# Minibinder variants against peptidoglycan-associated protein

The target is peptidoglycan-associated protein from Bacteria candidate phyla.

Target sequence: MTPPPPTPPPTVTPPPTVTPPPTTGPSPTGPQPPRVSEFTENPNLKDIHFDFDKYNIRPGDAKILDANASWLKSNAGNLVLIEGHCDERGTNEYNLALGERRAKSTMNYLVAQGVQASRITIISYGKERPLCPEHNEGCWSRNRRSHFLTKAQ

Starting binder sequence: GEKTFGELYRELHELIRRNFQAFMNAEDRREFIRLMSESIELVQEGASEHELAEAVKRRIRFYREVLSR

Folding the sequences together gives this model.
């Protein structure tokens, strides 16, 4: 089964051409939230990883999230985007849902540690953005992750 | 014709990518999460493509409504 057509990595704002005919109005009248493409890698926020087909936070990863939460609380001007990712096994639809669960679990943990929910957005890439192409546990374990990006306000 | 689940999910991703949810009030945030959970459950239960597509349409409609305020 082929993956669903992947949404490409966050893209920069469109060029001078107008937005395509779909549904977002061509001339929004109010302030717009930041685009995902405005979020950037942040070395202070480390990935966490998951066991196959799981979305629970493992104790070692909980320590990583504690440190991530501390950074976010100390840097309150930052919005955070949590990306959920999966290894290649399973259908695209299944992995999109699993990625959303992983990102949701990650978000729930950070909120429980005192990060304001309004600062967090989640998205799933399912299996569409692998770090490595190999069909083995070394690669698969790396792909089963929540990944963090930030944007200073 | 009707859009497939994959086409609709790509559209939803584009909305999220262009219009970050940082501005959601608590009520809108709860509804956004509820609709996401609904979609996740449908996938886990093996729902038909039509049911999955309809769930994504509800998420897209909600997100666009929030953005139009």
């Amino acid at each position: 089964m082929t993956p669903p057509p992947p949404t490409p990595p966050p893209t920069v704002t469109p060029p001078p051409t107008v937005t395509p005919p779909p549904t977002t109005g061509p001339s929004p009248t109010g302030p717009q939230p930041p685009r995902v493409s405005e979020f950037t890698e942040n070395p202070n926020l480390k990935d966490i990883h998951f066991d196959f087909d799981k979305y629970n936070i493992r104790p070692g990863d909980a320590k990583i999230l504690d440190a991530n939460a501390s950074w976010l609380k100390s840097n309150a001007g930052n919005l955070v985007l949590i990306e959920g990712h999966c290894d290649e096994r399973g259908t695209n639809e299944y992995n999109l849902a699993l990625g959303e669960r992983r990102a949701k679990s990650t978000m729930n943990y950070l909120v429980a540690q005192g990060v304001q929910a309004s600062r967090i957005t989640i998205i799933s890439y399912g299996k569409e953005r692998p770090l490595c192409p190999e069909h083995n546990e070394g690669c698969w374990s790396r792909n089963r992750r929540s990944h963090f990006l930030t944007k200073a306000q | 014709g009707e859009k497939t689940f994959g086409e609709l999910y790509r559209e939803l991703h584009e909305l999220i990518r262009r219009n970050f949810q940082a501005f959601m009030n608590a009520e809108d945030r709860r509804e956004f999460i509820r609709l996401m959970s609904e979609s996740i459950e449908l996938v886990q239960e093996g729902a038909s493509e039509h049911e999955l597509a309809e769930a994504v349409k509800r998420r897209i409609r909600f997100y666009r409504e929030v953005l139009s305020r």

All structures and binding effects here are computed rather than measured, and they may be mistaken.

## 1. p.Arg59Leu

The p.Arg59Leu variant's engagement with the target likely fades relative to the starting design. Arg59, in the binder's third helix, forms a salt bridge with target Glu100. Leucine has no charge to offer that carboxylate, and the variant cannot be placed reliably on the target, which suggests that the bridge helps anchor the binder. The starting design remains the current lead.

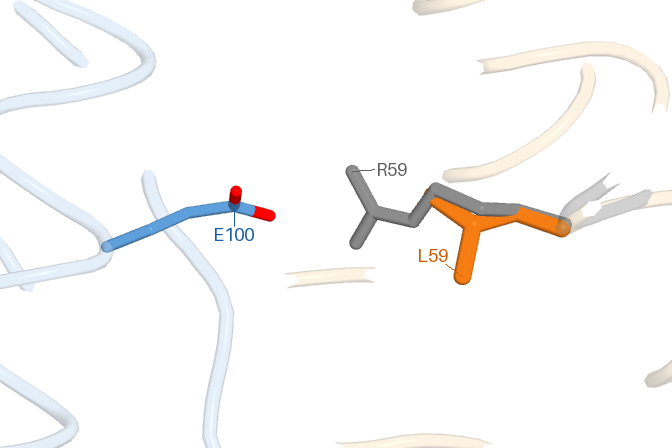
p.Arg59Leu is overlaid on the earlier pose, with the old side chain in gray, the new one in orange and target Glu100 in blue. Here and below, any dashes link polar atoms that lie close in one sampled model; some don't hold up in repeat predictions, and the text doesn't count them.

## 2. p.Phe20Gly

The short version for p.Phe20Gly: likely much better binding. Phe20, in a binder loop, lies against target Pro34, Phe39, Leu79 and Thr121, whereas glycine only grazes Thr121. The binder shifts, however: its Gln21 now meets target Ile120 and makes a backbone hydrogen bond to Thr121, and its Phe5 reaches target Leu96. Removing the ring, or freeing the backbone, may let the binder settle more favorably. This variant becomes the current lead.

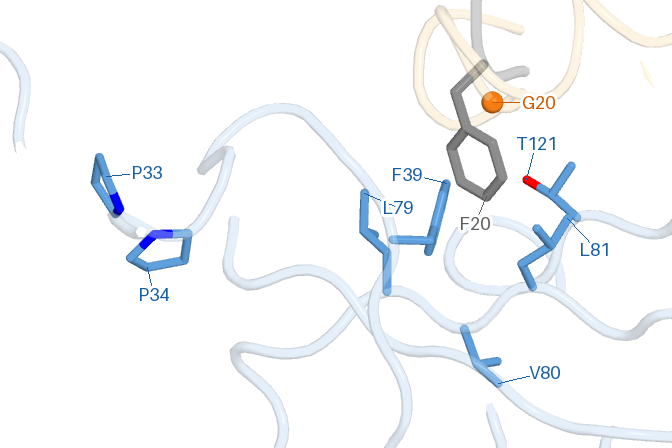
p.Phe20Gly is shown among target residues including Pro34, Phe39, Leu79 and Thr121.

## 3. p.Gln44Asp

According to the structural model, p.Gln44Asp leaves binding essentially unaffected. In the binder's second helix, Gln44 hydrogen-bonds to target Arg101, and aspartate turns this into a salt bridge. Binder Ile40 meanwhile loses contact with target Glu100, so the gain and loss may cancel. The current lead stays.

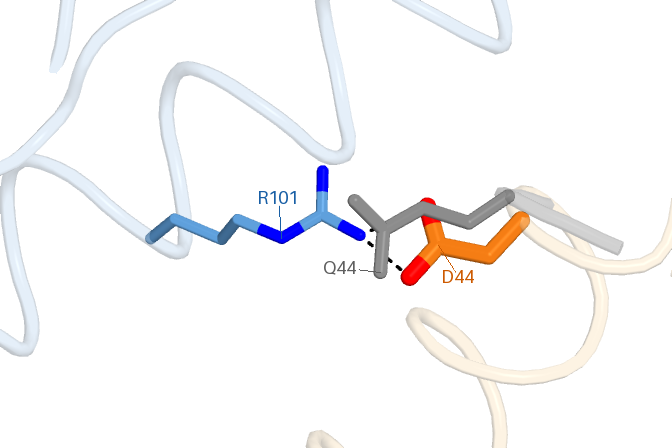
p.Gln44Asp is shown beside target Arg101.

## 4. p.Ile40Met

When p.Ile40Met is introduced into the current lead, predicted binding is weakened. Ile40, in the binder's second helix, rests against target Ala97, Glu100 and Arg101. Methionine keeps these neighbors and adds a backbone hydrogen bond to Arg101, so the contacts do not explain the decline. Its more flexible side chain may cost more to hold in place. Ile40 is retained.

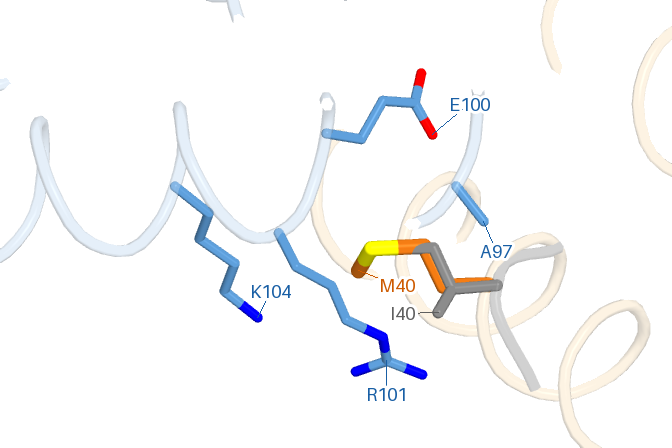
p.Ile40Met appears with target Ala97, Glu100, Arg101 and Lys104.

## 5. p.Ala22Glu and p.Glu41Asp

Predicted affinity for the variant with p.Ala22Glu and p.Glu41Asp goes down. In the binder's loop, Glu22 keeps alanine's contact with target Leu79 and adds a salt bridge to target Lys151. Binder position 41, in the second helix, has no lasting contact either way. A charge beside hydrophobic Leu79 may be costly, as may aspartate's lower helix propensity, but the effects cannot be separated. Neither substitution is kept.

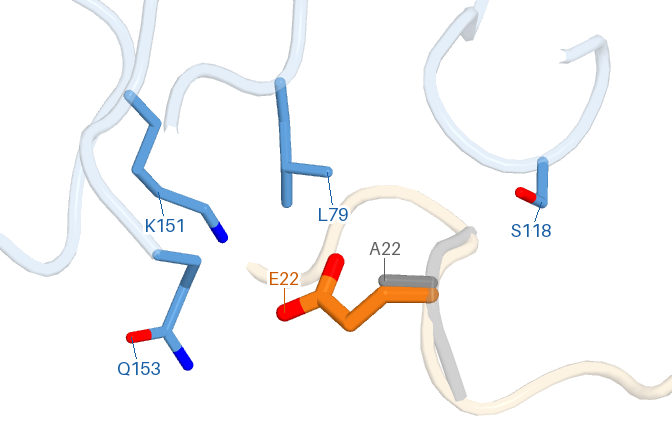
p.Ala22Glu is shown in the new pose with target Leu79, Ser118, Lys151 and Gln153.

## 6. p.Arg18Glu and p.Met36Phe

Should the binder carry p.Arg18Glu and p.Met36Phe, its affinity is expected to fall sharply. Arg18, in its first helix, only brushes target Lys151, while Met36, in its second, nestles against target Glu100, Lys104 and Ile122. The variant has no dependable placement. A rigid ring may fit poorly where methionine can bend, although the charge reversal could also contribute. Both substitutions are dropped.

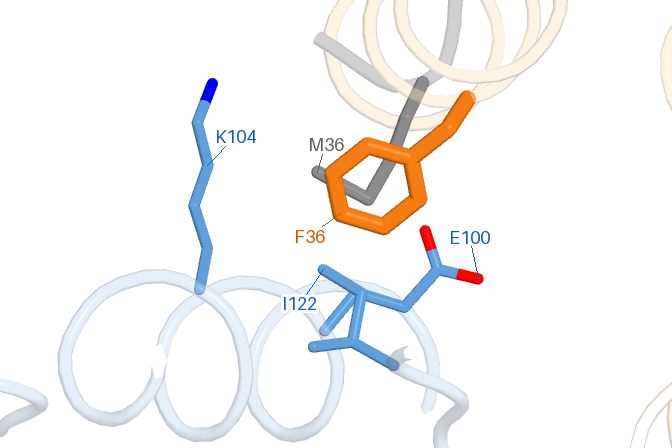
p.Met36Phe is drawn with target Glu100, Lys104 and Ile122.

## 7. p.Ala22Met

The p.Ala22Met variant's engagement with the target likely weakens. Methionine in the binder's loop still touches target Leu79 and extends to Ser118, and binder Arg10 gains a salt bridge with target Glu128. These added contacts do not account for the result, though the loop may simply favor a small residue here. The current lead keeps Ala22.

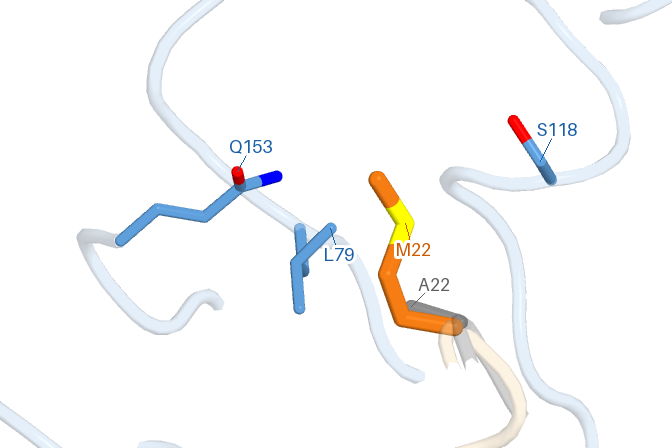
p.Ala22Met is shown in the new pose with target Leu79, Ser118 and Gln153.

## 8. p.Ile16Leu and p.Arg29Trp

The short version for p.Ile16Leu with p.Arg29Trp: likely much worse binding. In the binder's first helix, Leu16 keeps isoleucine's contact with target Ile123 and adds Thr121. In its second, Arg29 lies against target Ala117 and Ser118, whereas tryptophan meets Met107 and Ala117. The binder moves, and its Tyr9 reaches target Ser124. The altered side-chain shapes may impose a poorer fit, but neither substitution can be singled out, and neither is kept.

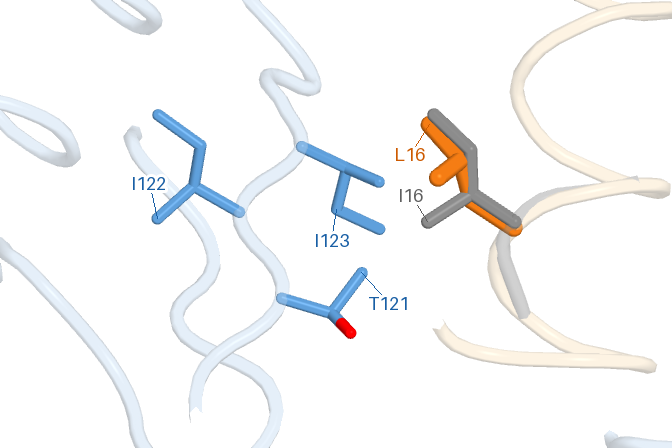
p.Ile16Leu is shown in the new pose with target Thr121, Ile122 and Ile123.

## 9. p.Phe5His

According to the structural model, p.Phe5His decreases binding. Phe5, in the binder's first helix, sits against target Glu93 and Leu96. Histidine retains only Glu93, although binder Tyr9 picks up target Ser124. The smaller, more polar ring is probably a poorer partner for hydrophobic Leu96. Phe5 stays.

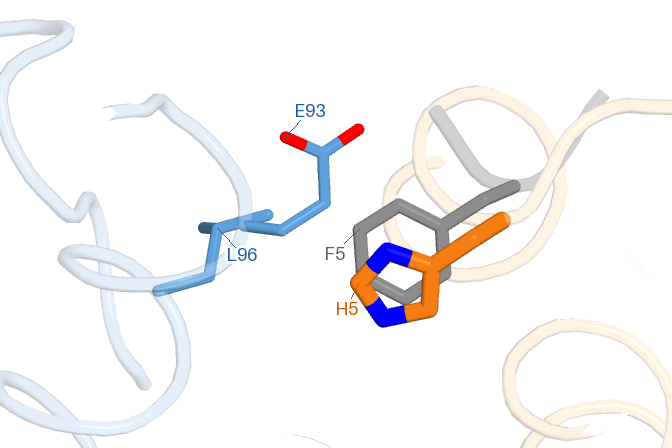
p.Phe5His appears beside target Glu93 and Leu96.

## 10. p.Tyr9Glu and p.Glu41Tyr

When p.Tyr9Glu and p.Glu41Tyr enter the current lead, modelled binding is greatly weakened. Tyr9, in the binder's first helix, contacts target Leu96 and Glu100 and hydrogen-bonds to the latter. Binder Glu41 has no consistent target partner. No reliable complex emerges for the variant. Replacing the ring with a negative charge near Glu100 is a plausible cause, though its effect is not isolated. The current lead is unchanged.

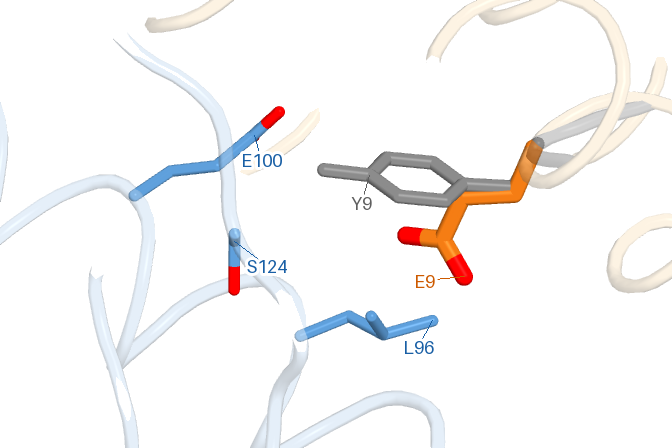
p.Tyr9Glu is overlaid on the earlier pose with target Leu96, Glu100 and Ser124.

## 11. p.Phe5His and p.Ala22Asn

Predicted affinity for the variant with p.Phe5His and p.Ala22Asn drops steeply. Binder His5 again loses target Leu96, and binder Tyr9 again gains target Ser124. In the binder's loop, Asn22 still touches target Leu79, but neighboring Gln21 loses its packing against target Ile120 and a hydrogen bond to that residue's backbone. The decline exceeds that of p.Phe5His alone, suggesting that asparagine adds a penalty by disturbing the loop. Neither substitution is kept.

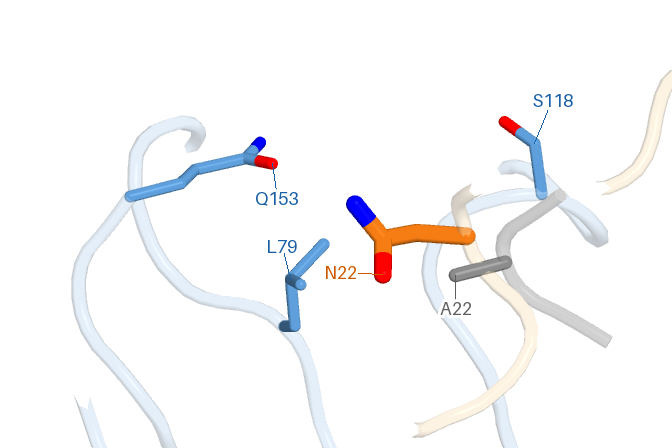
p.Ala22Asn is drawn with target Leu79, Ser118 and Gln153.

## 12. p.Gly6Lys and p.Gln44Asp

Should the binder carry p.Gly6Lys and p.Gln44Asp, its affinity is expected to rise. Gly6, in its first helix, has no persistent contact, while lysine lightly touches target Asn92 and Glu128. Binder Asp44 again bridges to target Arg101, and binder Ile40 loses target Glu100. Since p.Gln44Asp alone is neutral, the gain seems to need Lys6, by itself or in combination. Lysine may stabilize the helix better than glycine. Both substitutions join the current lead.

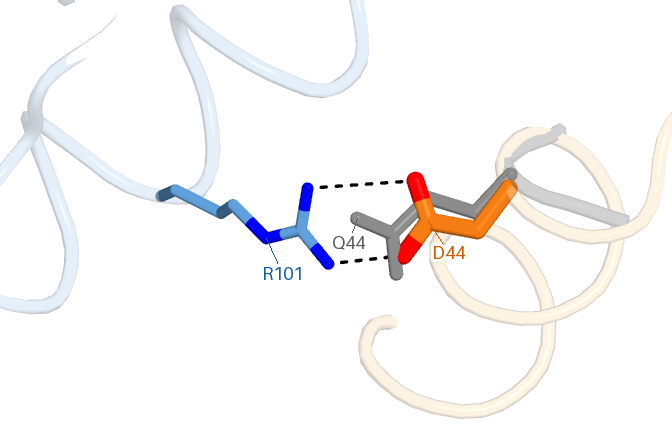
p.Gln44Asp appears with target Arg101.

## 13. p.Ala22Ser and p.Met36Phe

With p.Ala22Ser and p.Met36Phe, engagement with the target likely fades markedly. Binder Ser22 still meets target Leu79, and binder Phe36 keeps methionine's partners, target Glu100, Lys104 and Ile122. However, binder Arg29 loses target Ala117, and binder Ile33 loses target Lys104. The ring may displace part of the second helix, which would also fit variant 6, but neither variant isolates it. Both substitutions are set aside.

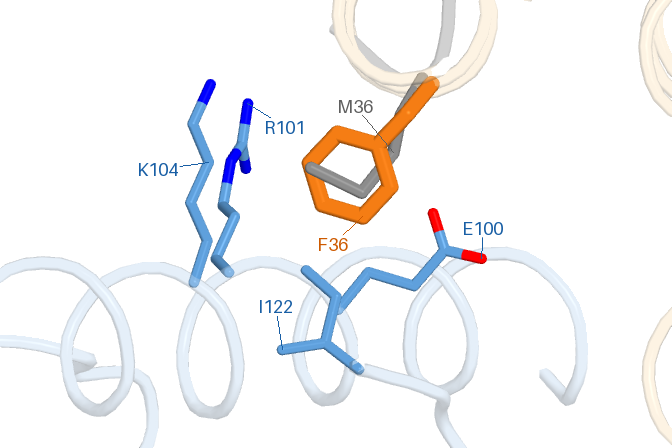
p.Met36Phe is shown with target Glu100, Arg101, Lys104 and Ile122.

## 14. p.Arg29Ile

The short version for p.Arg29Ile: likely worse binding. Isoleucine in the binder's second helix touches target Ala117 and Ser118, just as arginine does. The pose changes and binder Ile40 regains target Glu100, so the contacts offer no clear explanation. The binder also moves in the variant containing Trp29, hinting that arginine helps set its orientation. Arg29 is retained.

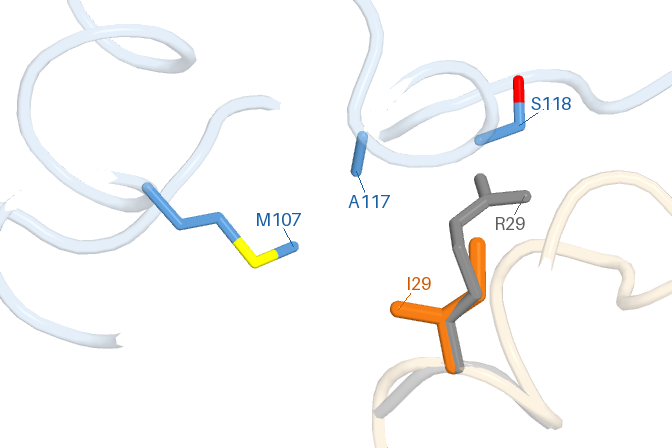
p.Arg29Ile is shown in the new pose with target Met107, Ala117 and Ser118.

## 15. p.Glu49Arg

According to the structural model, p.Glu49Arg leaves binding about the same. Glu49, in the binder's third helix, sits near the similarly charged target Glu93, and arginine replaces that pairing with a salt bridge. The contacts alone would suggest a gain, but water may screen both interactions enough that neither matters much. The current lead keeps Glu49.

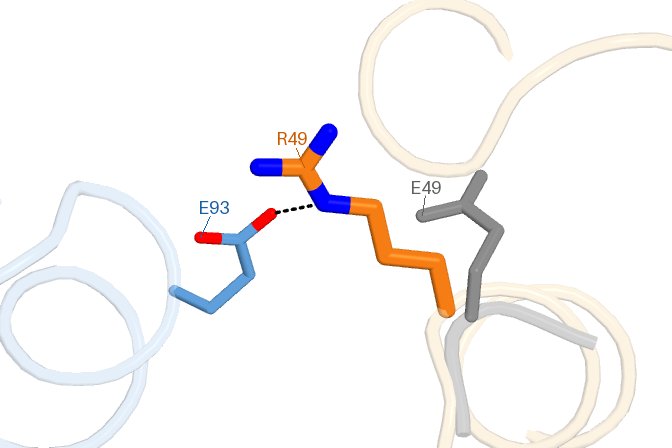
p.Glu49Arg is drawn beside target Glu93.

## 16. p.Ser39Phe

When p.Ser39Phe is introduced into the current lead, predicted binding is improved. Ser39, in the binder's second helix, makes no sustained contact, whereas phenylalanine lies against Ala97 and Glu100 on the target's helix. Alanine's small side chain plausibly leaves room for the ring to bury nonpolar surface. Although binder Arg17 loses contact with target Ile123, this variant becomes the current lead.

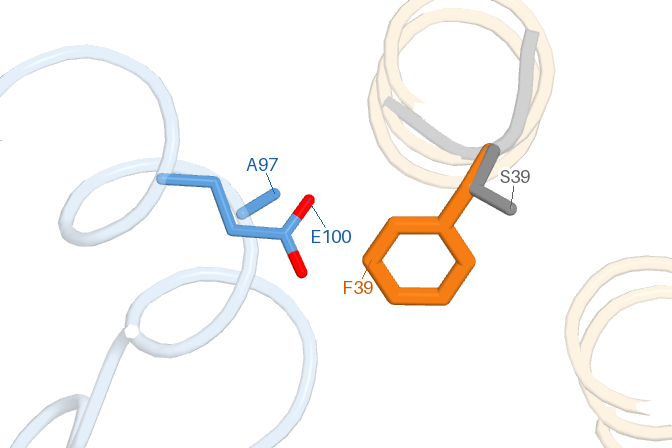
p.Ser39Phe appears with target Ala97 and Glu100.

## 17. p.Tyr9Leu and p.His13Phe

Predicted affinity for the variant with p.Tyr9Leu and p.His13Phe goes far down. In the binder's first helix, Leu9 keeps target Leu96 but loses tyrosine's packing and hydrogen bond with Glu100. Binder Phe13 keeps target Ile123 and trades Tyr125 for Ser124. Binder Val43 gains target Glu93, while binder Ala22, Arg29 and Phe39 lose target Leu79, Ala117 and Ala97, respectively. Losing the tyrosine may loosen the interface, consistent with variant 10, but Phe13 could share responsibility. Neither substitution is kept.

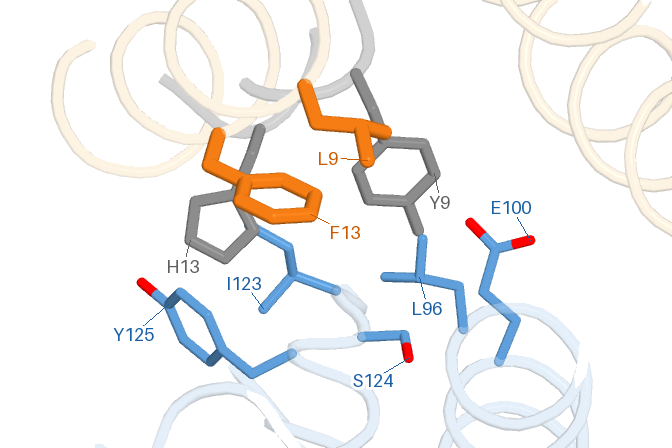
p.Tyr9Leu and p.His13Phe are shown with target Leu96, Glu100, Ile123, Ser124 and Tyr125.

## 18. p.Ile33Val

Should the binder carry p.Ile33Val, its affinity is expected to hold steady. Ile33, in its second helix, only skims target Lys104, Met107 and Ile122, and the shorter valine just reaches Lys104. Binder Gln21 gains packing against target Ile120 and hydrogen bonds to the backbones of Ala117 and Ile120. Trimming such a marginal contact probably costs little. The current lead stays.

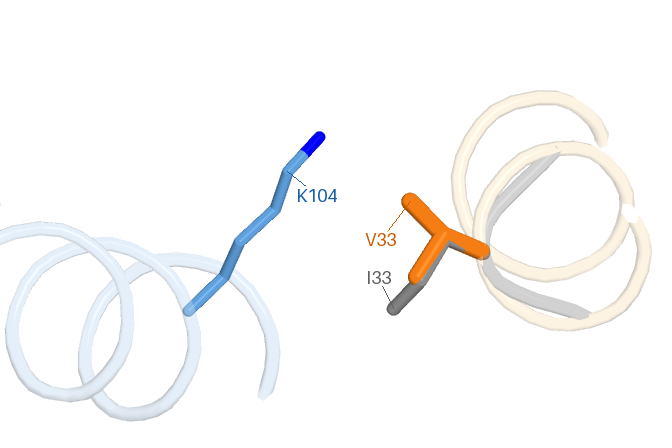
p.Ile33Val is shown in the new pose beside target Lys104.

## 19. p.Arg59Pro

The p.Arg59Pro variant's engagement with the target likely fades severely. Proline cannot reproduce binder Arg59's salt bridge to target Glu100, and the variant's position on the target becomes uncertain, as it does with leucine. Proline also lacks a backbone amide hydrogen and may distort the third helix, which could explain the larger decline. Arg59 stays.

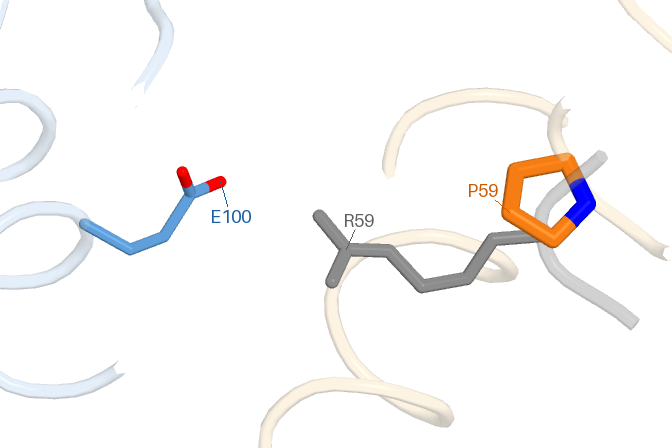
p.Arg59Pro is drawn with target Glu100.

## The overall best design

Variant 16 ranks highest and is predicted to bind far better than the starting design, with a confidently modelled interface. It carries p.Gly6Lys, p.Phe20Gly, p.Ser39Phe and p.Gln44Asp.

Final binder sequence: GEKTFKELYRELHELIRRNGQAFMNAEDRREFIRLMSEFIELVDEGASEHELAEAVKRRIRFYREVLSR

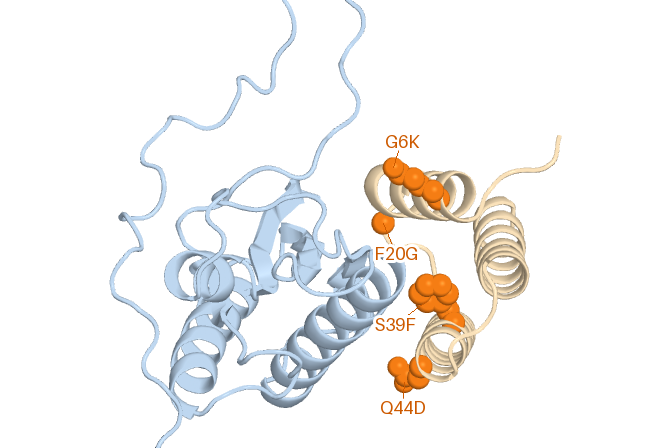
The final complex shows the target in pale blue and the binder in pale orange, with side chains that differ from the start as orange spheres.

## What this target wants from a binder

The predictions favor covering the target's helical surface from Glu93 to Lys104 with aromatic rings at binder positions 5, 9 and 39, alongside flexible Met36 and branched Ile40. Target Glu100 appears central, taking a salt bridge from binder Arg59 and a hydrogen bond from binder Tyr9. Support for Tyr9 and Met36 comes only from paired substitutions.

Along the target's strands, the favored design places binder His13 and Ile16 against target Ile123, and binder Gln21 hydrogen-bonds to target Thr121 and Ile122. The binder's loop fares best with small residues, Gly20 and Ala22. Elsewhere in the binder, the predictions favor Arg29 and the combination of Lys6 with Asp44, while position 33 tolerates valine.

They disfavor bulk at binder positions 20 and 22, histidine at 5, methionine at 40, leucine or proline at 59, and probably phenylalanine at 36. New salt bridges at 44 or 49 bring no predicted gain on their own, so close fit appears to matter more than additional charge pairs.